Side-chain changes in a minibinder against a DUF1409 domain-containing protein from Panicum miliaceum

Target sequence, possibly one domain of the protein: MSSFTSDDVRAKLESMRTLLQDDIGRLVEDASPIRRLFNEIKGRIPEEVSENLAYAAYIEHMQIPVSRALRHMADRAQMAKTLEEVDSYKHRAQEVHHRINFLENCRPDIVGAIDRLKRRRAELVKEME

Starting binder, 63 residues: NEEEEKALEFFDVLRKVLDDLLEYMDDVEKGKVDEKKVKRLYKHFKLGRKIYKAIMKMKKENQ

Computed backbone of the complex, before any changes:
Amino acid sequence: MSSFTSDDVRAKLESMRTLLQDDIGRLVEDASPIRRLFNEIKGRIPEEVSENLAYAAYIEHMQIPVSRALRHMADRAQMAKTLEEVDSYKHRAQEVHHRINFLENCRPDIVGAIDRLKRRRAELVKEME
Amino acid sequence: NEEEEKALEFFDVLRKVLDDLLEYMDDVEKGKVDEKKVKRLYKHFKLGRKIYKAIMKMKKENQ
Repeated sequence: MSSFTSDDVRAKLESMRTLLQDDIGRLVEDASPIRRLFNEIKGRIPEEVSENLAYAAYIEHMQIPVSRALRHMADRAQMAKTLEEVDSYKHRAQEVHHRINFLENCRPDIVGAIDRLKRRRAELVKEME
Repeated sequence: NEEEEKALEFFDVLRKVLDDLLEYMDDVEKGKVDEKKVKRLYKHFKLGRKIYKAIMKMKKENQ
């Protein structure tokens, strides 16, 4: 088998994949780990593959646009979270408003029921005399 | 913005290139190379190169 299919090359490609899957913000600030991995395999893979992977060794050139993009994504995520919290407060306020209105609509009936119970208690007290 | 979107897309494509390469190595080891997967790999190669060049052009123009 050619060097292209060696277990060592596979392991290094897997390591490069792992670096790209996780924290690209750190990777663009310091591309040394992925550049080292690429340099270790570039003479051991077909030149055509090496030429197309070479861009991985220079990803630090993208530091500014990646950092800005990650910051914008974080800002948008925080804004979305804040808007969800505002909506939650609005719904809770609406729920409290509806409960107050319901209780206000029930007040005459409750007062009436209390008055009837007071009269019945007074009647019972007289019967014991 | 466009530069930021392209930069993130570049990393997506680079991940796909590595996935395709590892799958190709597995297929070769098993003796069953799929021509469609090889075409997909080269499609991603071209796309990655195109995006990288576009970003470098944008970076130069913004300096």

The site is a largely helical surface met by two binder helices. Helix 1 runs from target Pro65, Ala69 and His72, across a hydrophobic patch around target Leu20, Ile24 and Ile59, to target Arg17, Arg10 and the N-terminal loop. Helix 2 lies along target Glu48, Asn52, Tyr55 and Met62. All structures and binding outcomes here are computed, not measured.

Each trial alters the best design so far, called the template, and is compared with it. Changes carry forward only where stated. Target residues are labelled as such, and all others belong to the binder.

1. With Glu3Gln/Arg49Tyr, the modelled complex seems more loosely bound. Gln3 rests against target Pro65 as the glutamate does. Tyr49 keeps the arginine's contact with target Tyr55 but lacks its hydrogen bond to target Asn52, and Tyr52 parts from target Tyr55. A rigid ring may fit this stretch less well than a flexible side chain, although the two changes cannot be separated.

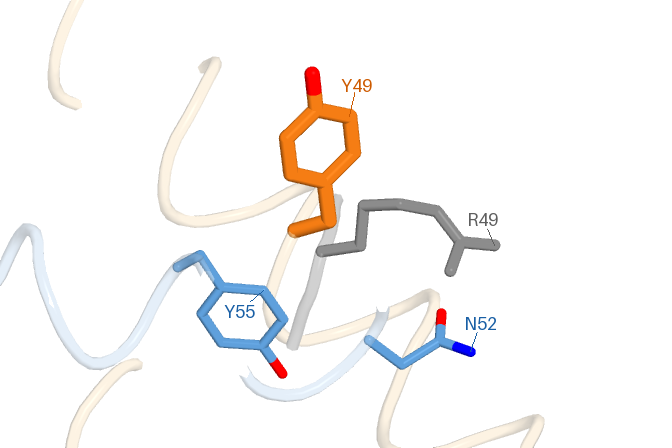
Arg49Tyr beside target Asn52 and Tyr55, with the old side chain gray, the new one orange and target residues blue. In every panel, a dashed line is a polar contact in that particular model; the text goes by what most predictions agree on, which may be fewer bonds.

2. The Arg15Ile/Val17Ile/Met25Pro variant, set against the template, is predicted to be a weaker binder. Ile15 trades a hydrogen bond to the target Leu20 backbone for contact with target Gln21, and position 17 stays peripheral. Met25 nestles among target Phe4, Thr5, Val9 and Arg10, whereas Pro25 only grazes the last. Proline also disrupts helical hydrogen bonding, making it the likeliest liability.

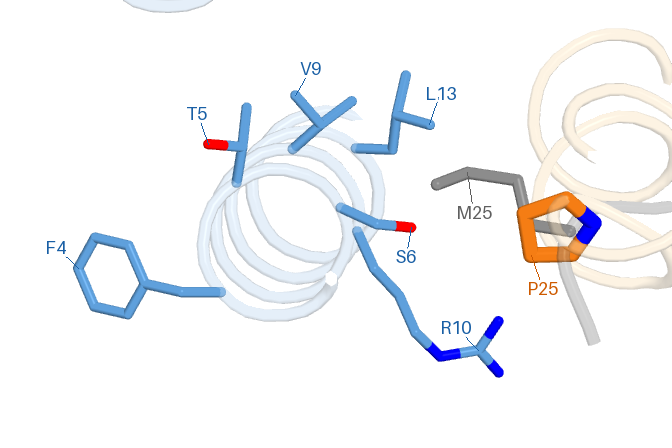
Met25Pro with target Phe4, Thr5, Val9 and Arg10.

3. The binder with Glu4Asp/Leu8Ser is a far weaker predicted hit than the template. In the template, Glu4 lies against target Pro65, Arg68 and Ala69 and hydrogen-bonds to target His72, while Leu8 covers target Ala69. The variant cannot be placed reliably, so its contacts are unknown. Both shorter side chains plausibly fail to reach their partners.

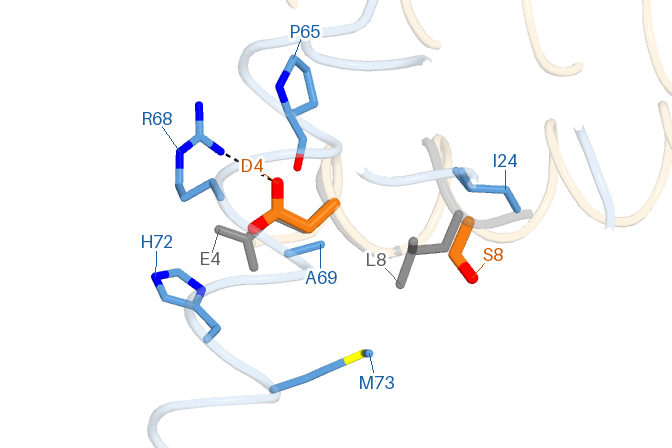
Glu4Asp/Leu8Ser near target Pro65, Ala69 and His72.

4. The Phe10Lys/Met25Gln/Met56Asp variant is expected to bind far less tightly than the template. Three hydrophobic side chains are replaced: Phe10 on target Tyr55 and Met62, Met25 at the target's N-terminal loop, and Met56 on target His61 and Met62. No dependable binding geometry emerges. The cost of burying polar or charged replacements is a reasonable explanation.

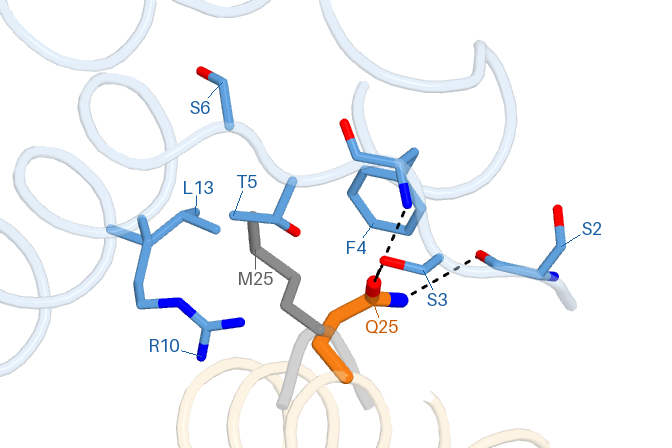
Met25Gln near target Phe4, Thr5 and Arg10.

5. Introducing Phe11Ile/Tyr42Arg/Lys59Gln is predicted to raise binding. Arg42 forms a salt bridge with target Glu48 where the tyrosine offers a hydrogen bond and packing. Ile11 retains target Ile24 and Ile59 from the phenylalanine's broader footprint, and Gln59 preserves the hydrogen bond to the target His61 backbone. Charge pairing may contribute, but no change is tested alone. This variant becomes the template.

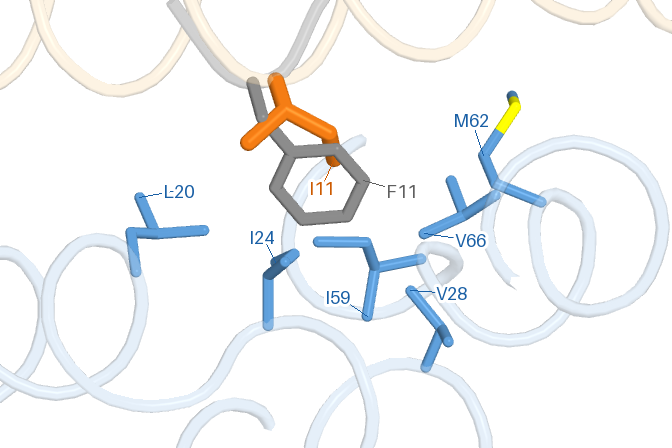
Phe11Ile among target Leu20, Ile24, Ile59, Met62 and Val66.

6. With Glu4Arg/Phe10Tyr, the computed complex seems much more loosely bound. Arg4 lies on target Ala69 and Met73, without the glutamate's hydrogen bond to target His72 or its contacts with target Pro65 and Arg68. Tyr10 exchanges packing against target Tyr55 for a hydrogen bond to its backbone. A positive charge at position 4 may be unwelcome near target Arg68.

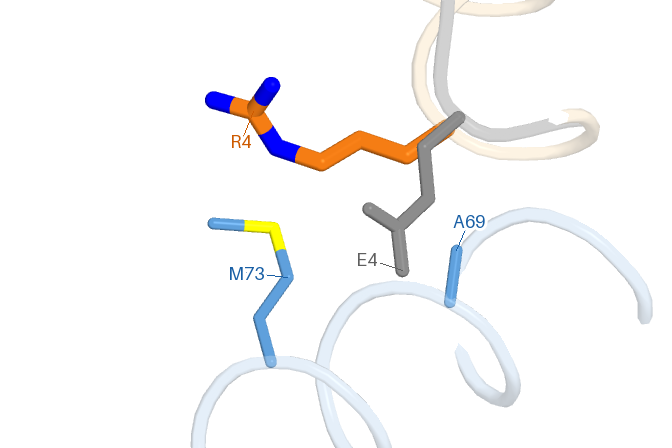
Glu4Arg by target Ala69 and Met73, with the old binder overlaid on the new pose.

7. The Asn1His/Arg49Ser variant, set against the template, is predicted to be a roughly equivalent binder. Position 1 has little contact with the target in either form. Ser49 gives up the hydrogen bond to target Asn52 but makes one to target Tyr55 while still lying against it, so one polar interaction may substitute for the other. The template is retained.

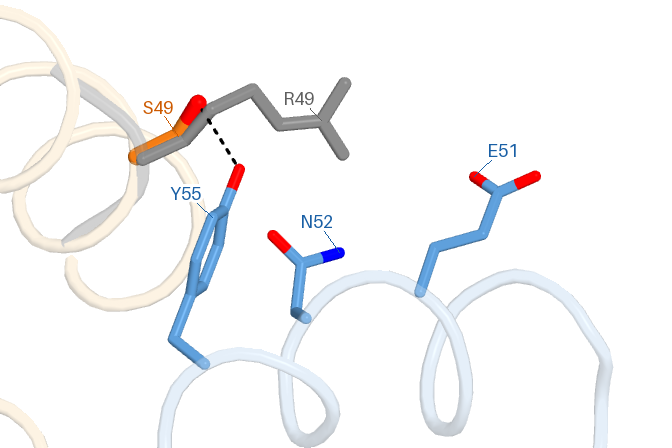
Arg49Ser with target Glu51, Asn52 and Tyr55.

8. The binder with Glu4Tyr/Phe45Lys is modelled as a far weaker hit. Tyr4 settles on target Val66, Ala69 and Met73, and the bond to target His72 disappears. Lys45 gains a salt bridge with target Glu51 but abandons the phenylalanine's contacts with target Glu48 and Val49. The new ion pair apparently cannot offset these losses.

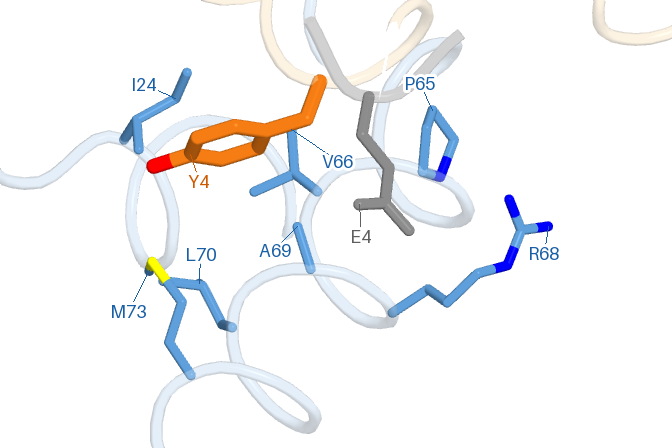
Glu4Tyr with target Pro65, Val66, Ala69 and Met73.

9. The Val28Ile/Leu47Lys/Ile55Val variant is expected to bind about as well as the template. Ile28 keeps target Thr5 and also reaches target Ser3, Val55 still meets target Met62, and position 47 has no persistent partner before or after. Conservative aliphatic exchanges seem tolerated at these edges of the site, but none is carried forward.

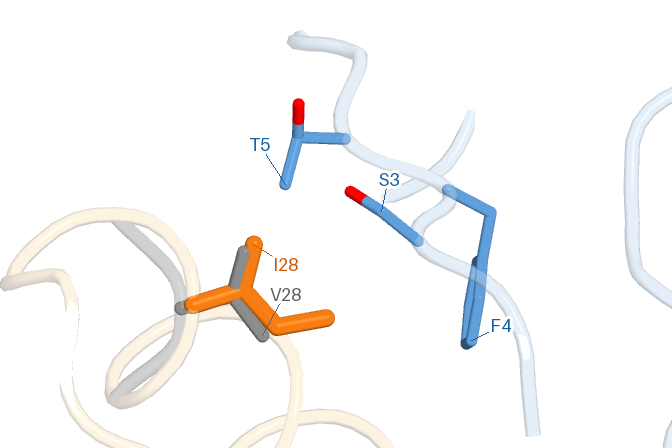
Val28Ile beside target Ser3, Phe4 and Thr5.

10. Introducing Leu8Gln/Met25Gln sharply lowers predicted binding. Gln8 leaves target Ala69 and only brushes target Ile24, while nearby Glu4 loses target Pro65, Arg68 and His72. Gln25 hydrogen-bonds to target Arg10 and the target Phe4 backbone but no longer touches target Val9. Those bonds may not repay the cost of stripping water from an amide, and Leu8 may help position Glu4.

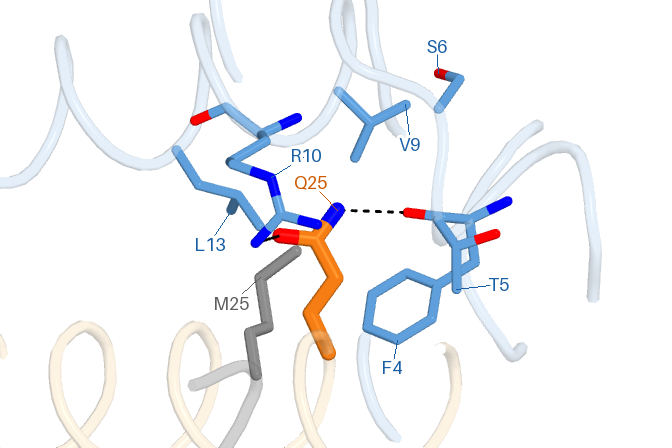
Met25Gln with target Phe4, Thr5, Val9 and Arg10.

11. With Glu4Lys/Asp19Glu/Phe45Arg, the modelled complex seems far more loosely bound. Of the original partners, Lys4 keeps only target Ala69 and Arg45 only target Glu48. Glu19 maintains the salt bridge with target Arg17, which points toward the two new cationic residues as the more probable causes.

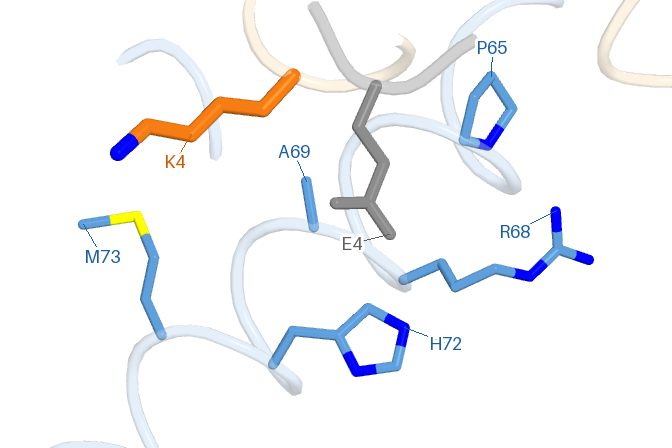
Glu4Lys with target Pro65, Arg68, Ala69 and His72.

12. The Leu14Trp/Phe45Leu/Arg49Asn variant, set against the template, is computed to be a weaker binder. Trp14 adds target Ile34 and Ile59 to the leucine's partners, and Leu45 and Asn49 preserve the existing contacts at their positions. However, Leu18 and Leu21 both lose target Leu53. The bulky indole may gain its own contacts at the expense of neighbouring packing.

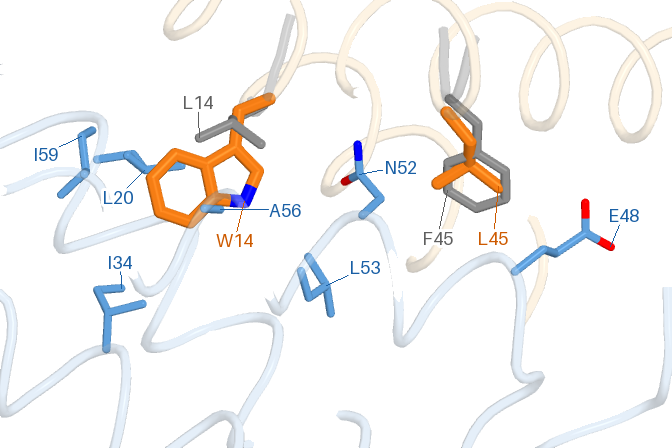
Leu14Trp/Phe45Leu with target Leu20, Ile34, Glu48, Asn52 and Ile59.

13. The binder with Leu8Met/Val28Lys/Phe45Tyr is a much weaker predicted hit. Met8 keeps target Ala69 and adds target Val66, while Tyr45 shifts from target Glu48 and Val49 toward target Glu51. Lys28 lets go of target Thr5, and Tyr24 and Met25 both lose target Phe4. Reduced packing against the target's N-terminal loop may account for part of the decline.

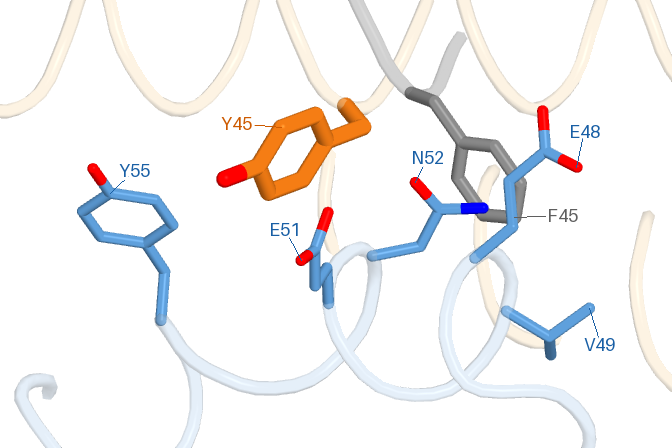
Phe45Tyr with target Glu48, Val49, Glu51 and Asn52.

14. The Glu3Met/Met25Leu/Phe45Leu variant is expected to bind about as well as the template. Met3 stays on target Pro65. Leu25 holds target Phe4 and Arg10, though not target Thr5 or Val9, and Leu45 keeps target Glu48, Val49 and Asn52. Leucine seems to supply enough hydrophobic surface at both positions, which also argues against Leu45 alone explaining trial 12. The template stands.

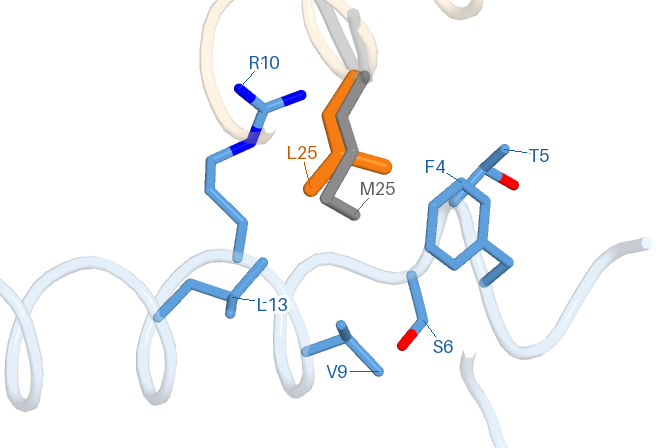
Met25Leu with target Phe4, Thr5, Val9 and Arg10.

15. Introducing Glu3Met/Arg15Ile is predicted to raise binding. Met3 contacts target Pro65, and Ile15 contacts target Leu20 and Gln21, as their predecessors do, although the arginine's hydrogen bond to the target backbone is lost. Phe10 gains target Ile59, and Ile11 gains target Val66. Nonpolar side chains plausibly suit the proline and leucine surfaces better than charged ones. Neither change is isolated, but the result adds to the suspicion of Pro25 in trial 2. This variant becomes the template.

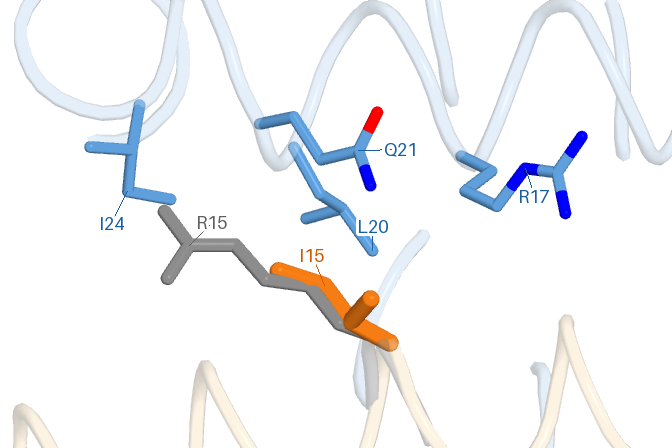
Arg15Ile with target Arg17, Leu20, Gln21 and Ile24.

16. With Leu8Ala/Met25His/Asp26Gly, the computed complex seems far more loosely bound. Ala8 scarcely reaches target Ala69. His25 keeps the methionine's partners and hydrogen-bonds to the backbone of target Phe4 and Ser6. Gly26 forfeits the salt bridge with target Arg10 and may destabilize the helix. As in trial 10, added hydrogen bonds at position 25 do not rescue the variant.

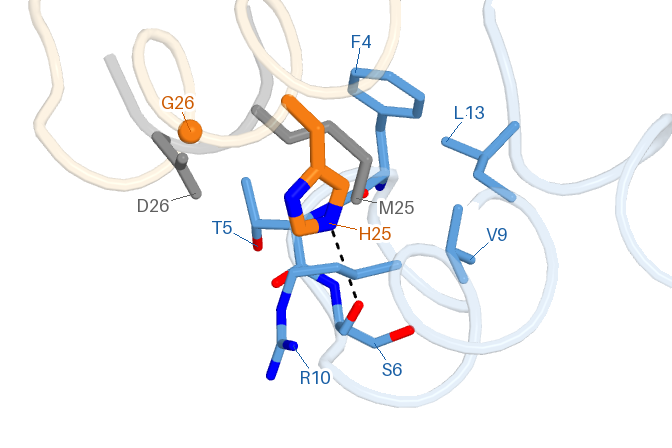
Met25His/Asp26Gly with target Phe4, Ser6 and Arg10.

17. The Leu8Phe/Arg42Leu/Phe45Thr variant, set against the template, is predicted to be a weaker binder. Phe8 extends from target Ala69 to target Leu70 and Met73. Leu42 cannot form the salt bridge with target Glu48, and Thr45 also loses that residue while retaining target Val49 and Asn52. Disengagement from the glutamate may outweigh the added aromatic packing.

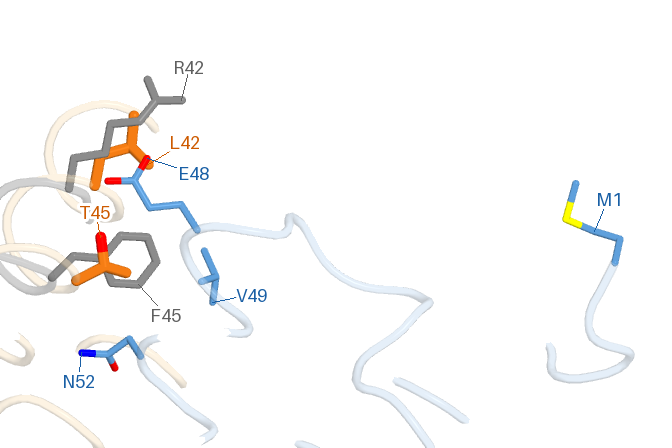
Arg42Leu/Phe45Thr with target Glu48, Val49 and Asn52.

18. The binder with Glu4Ile/Phe10Leu is modelled as a far weaker hit. Ile4 sits on target Ala69, Leu70 and Met73, and its side chain cannot hydrogen-bond to target His72. Leu10 keeps target Tyr55 but loses target Ile59 and Met62. Both changes may matter; as in trial 8, hydrophobic contact at position 4 appears a poor substitute for the glutamate.

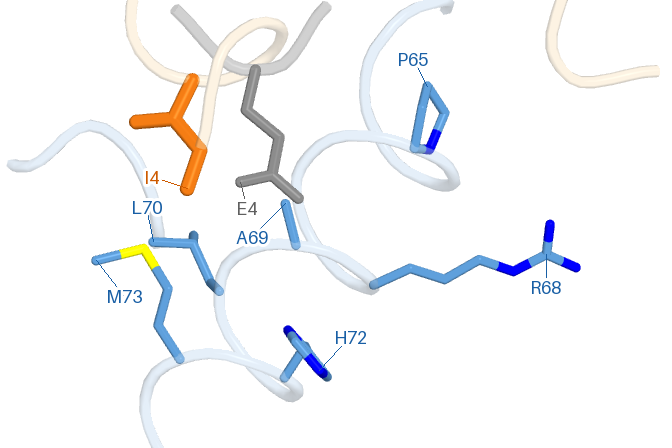
Glu4Ile with target Ala69, Leu70, His72 and Met73.

19. Introducing Val28Asn/Leu41Tyr lowers predicted binding. In the template, Val28 touches target Thr5 and Leu41 touches target Met1, whereas neither replacement makes a lasting target contact. Together with trials 9 and 13, this suggests that the target's N-terminal loop is better served by aliphatic side chains.

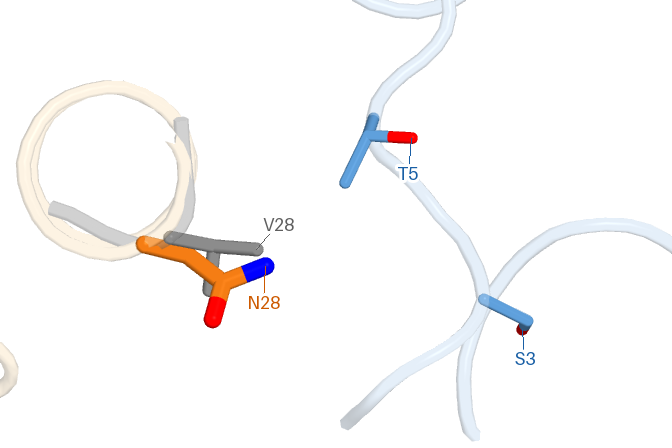
Val28Asn near target Ser3 and Thr5.

The best design overall comes from trial 15 and carries Glu3Met/Phe11Ile/Arg15Ile/Tyr42Arg/Lys59Gln. It is predicted to bind far better than the starting binder, and its interface is modelled with confidence.

Final sequence: NEMEEKALEFIDVLIKVLDDLLEYMDDVEKGKVDEKKVKRLRKHFKLGRKIYKAIMKMQKENQ

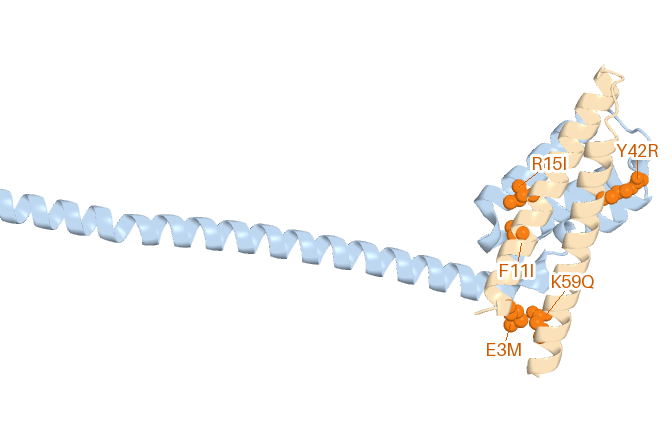
The final complex, with the target pale blue, the binder pale orange and side chains that differ from the start as orange spheres.

The predictions favor a hydrophobic face on helix 1, bordered by matched polar groups, although every preference is inferred from combined changes. Met3 covers target Pro65 and Leu8 covers target Ala69, while Phe10, Ile11, Leu14, Ile15, Leu18, Leu21 and Leu22 carry the central packing. Methionine or leucine suits position 25, valine or isoleucine position 28, and phenylalanine or leucine position 45. The favored polar pairings are Glu4 with target His72, Asp19 with target Arg17, Asp26 and Glu29 with target Arg10, and Arg42 with target Glu48. Position 49 accepts arginine or serine.

The predictions most consistently disfavor replacing Glu4, Leu8 or Phe10, since every variant that does so falls behind its template, usually by a wide margin. They also argue against proline or polar residues at 25, polar or charged residues at 28 and 45, and possibly tryptophan at 14. Preserving the existing fit generally fares better than adding a hydrogen bond or a larger side chain at its expense.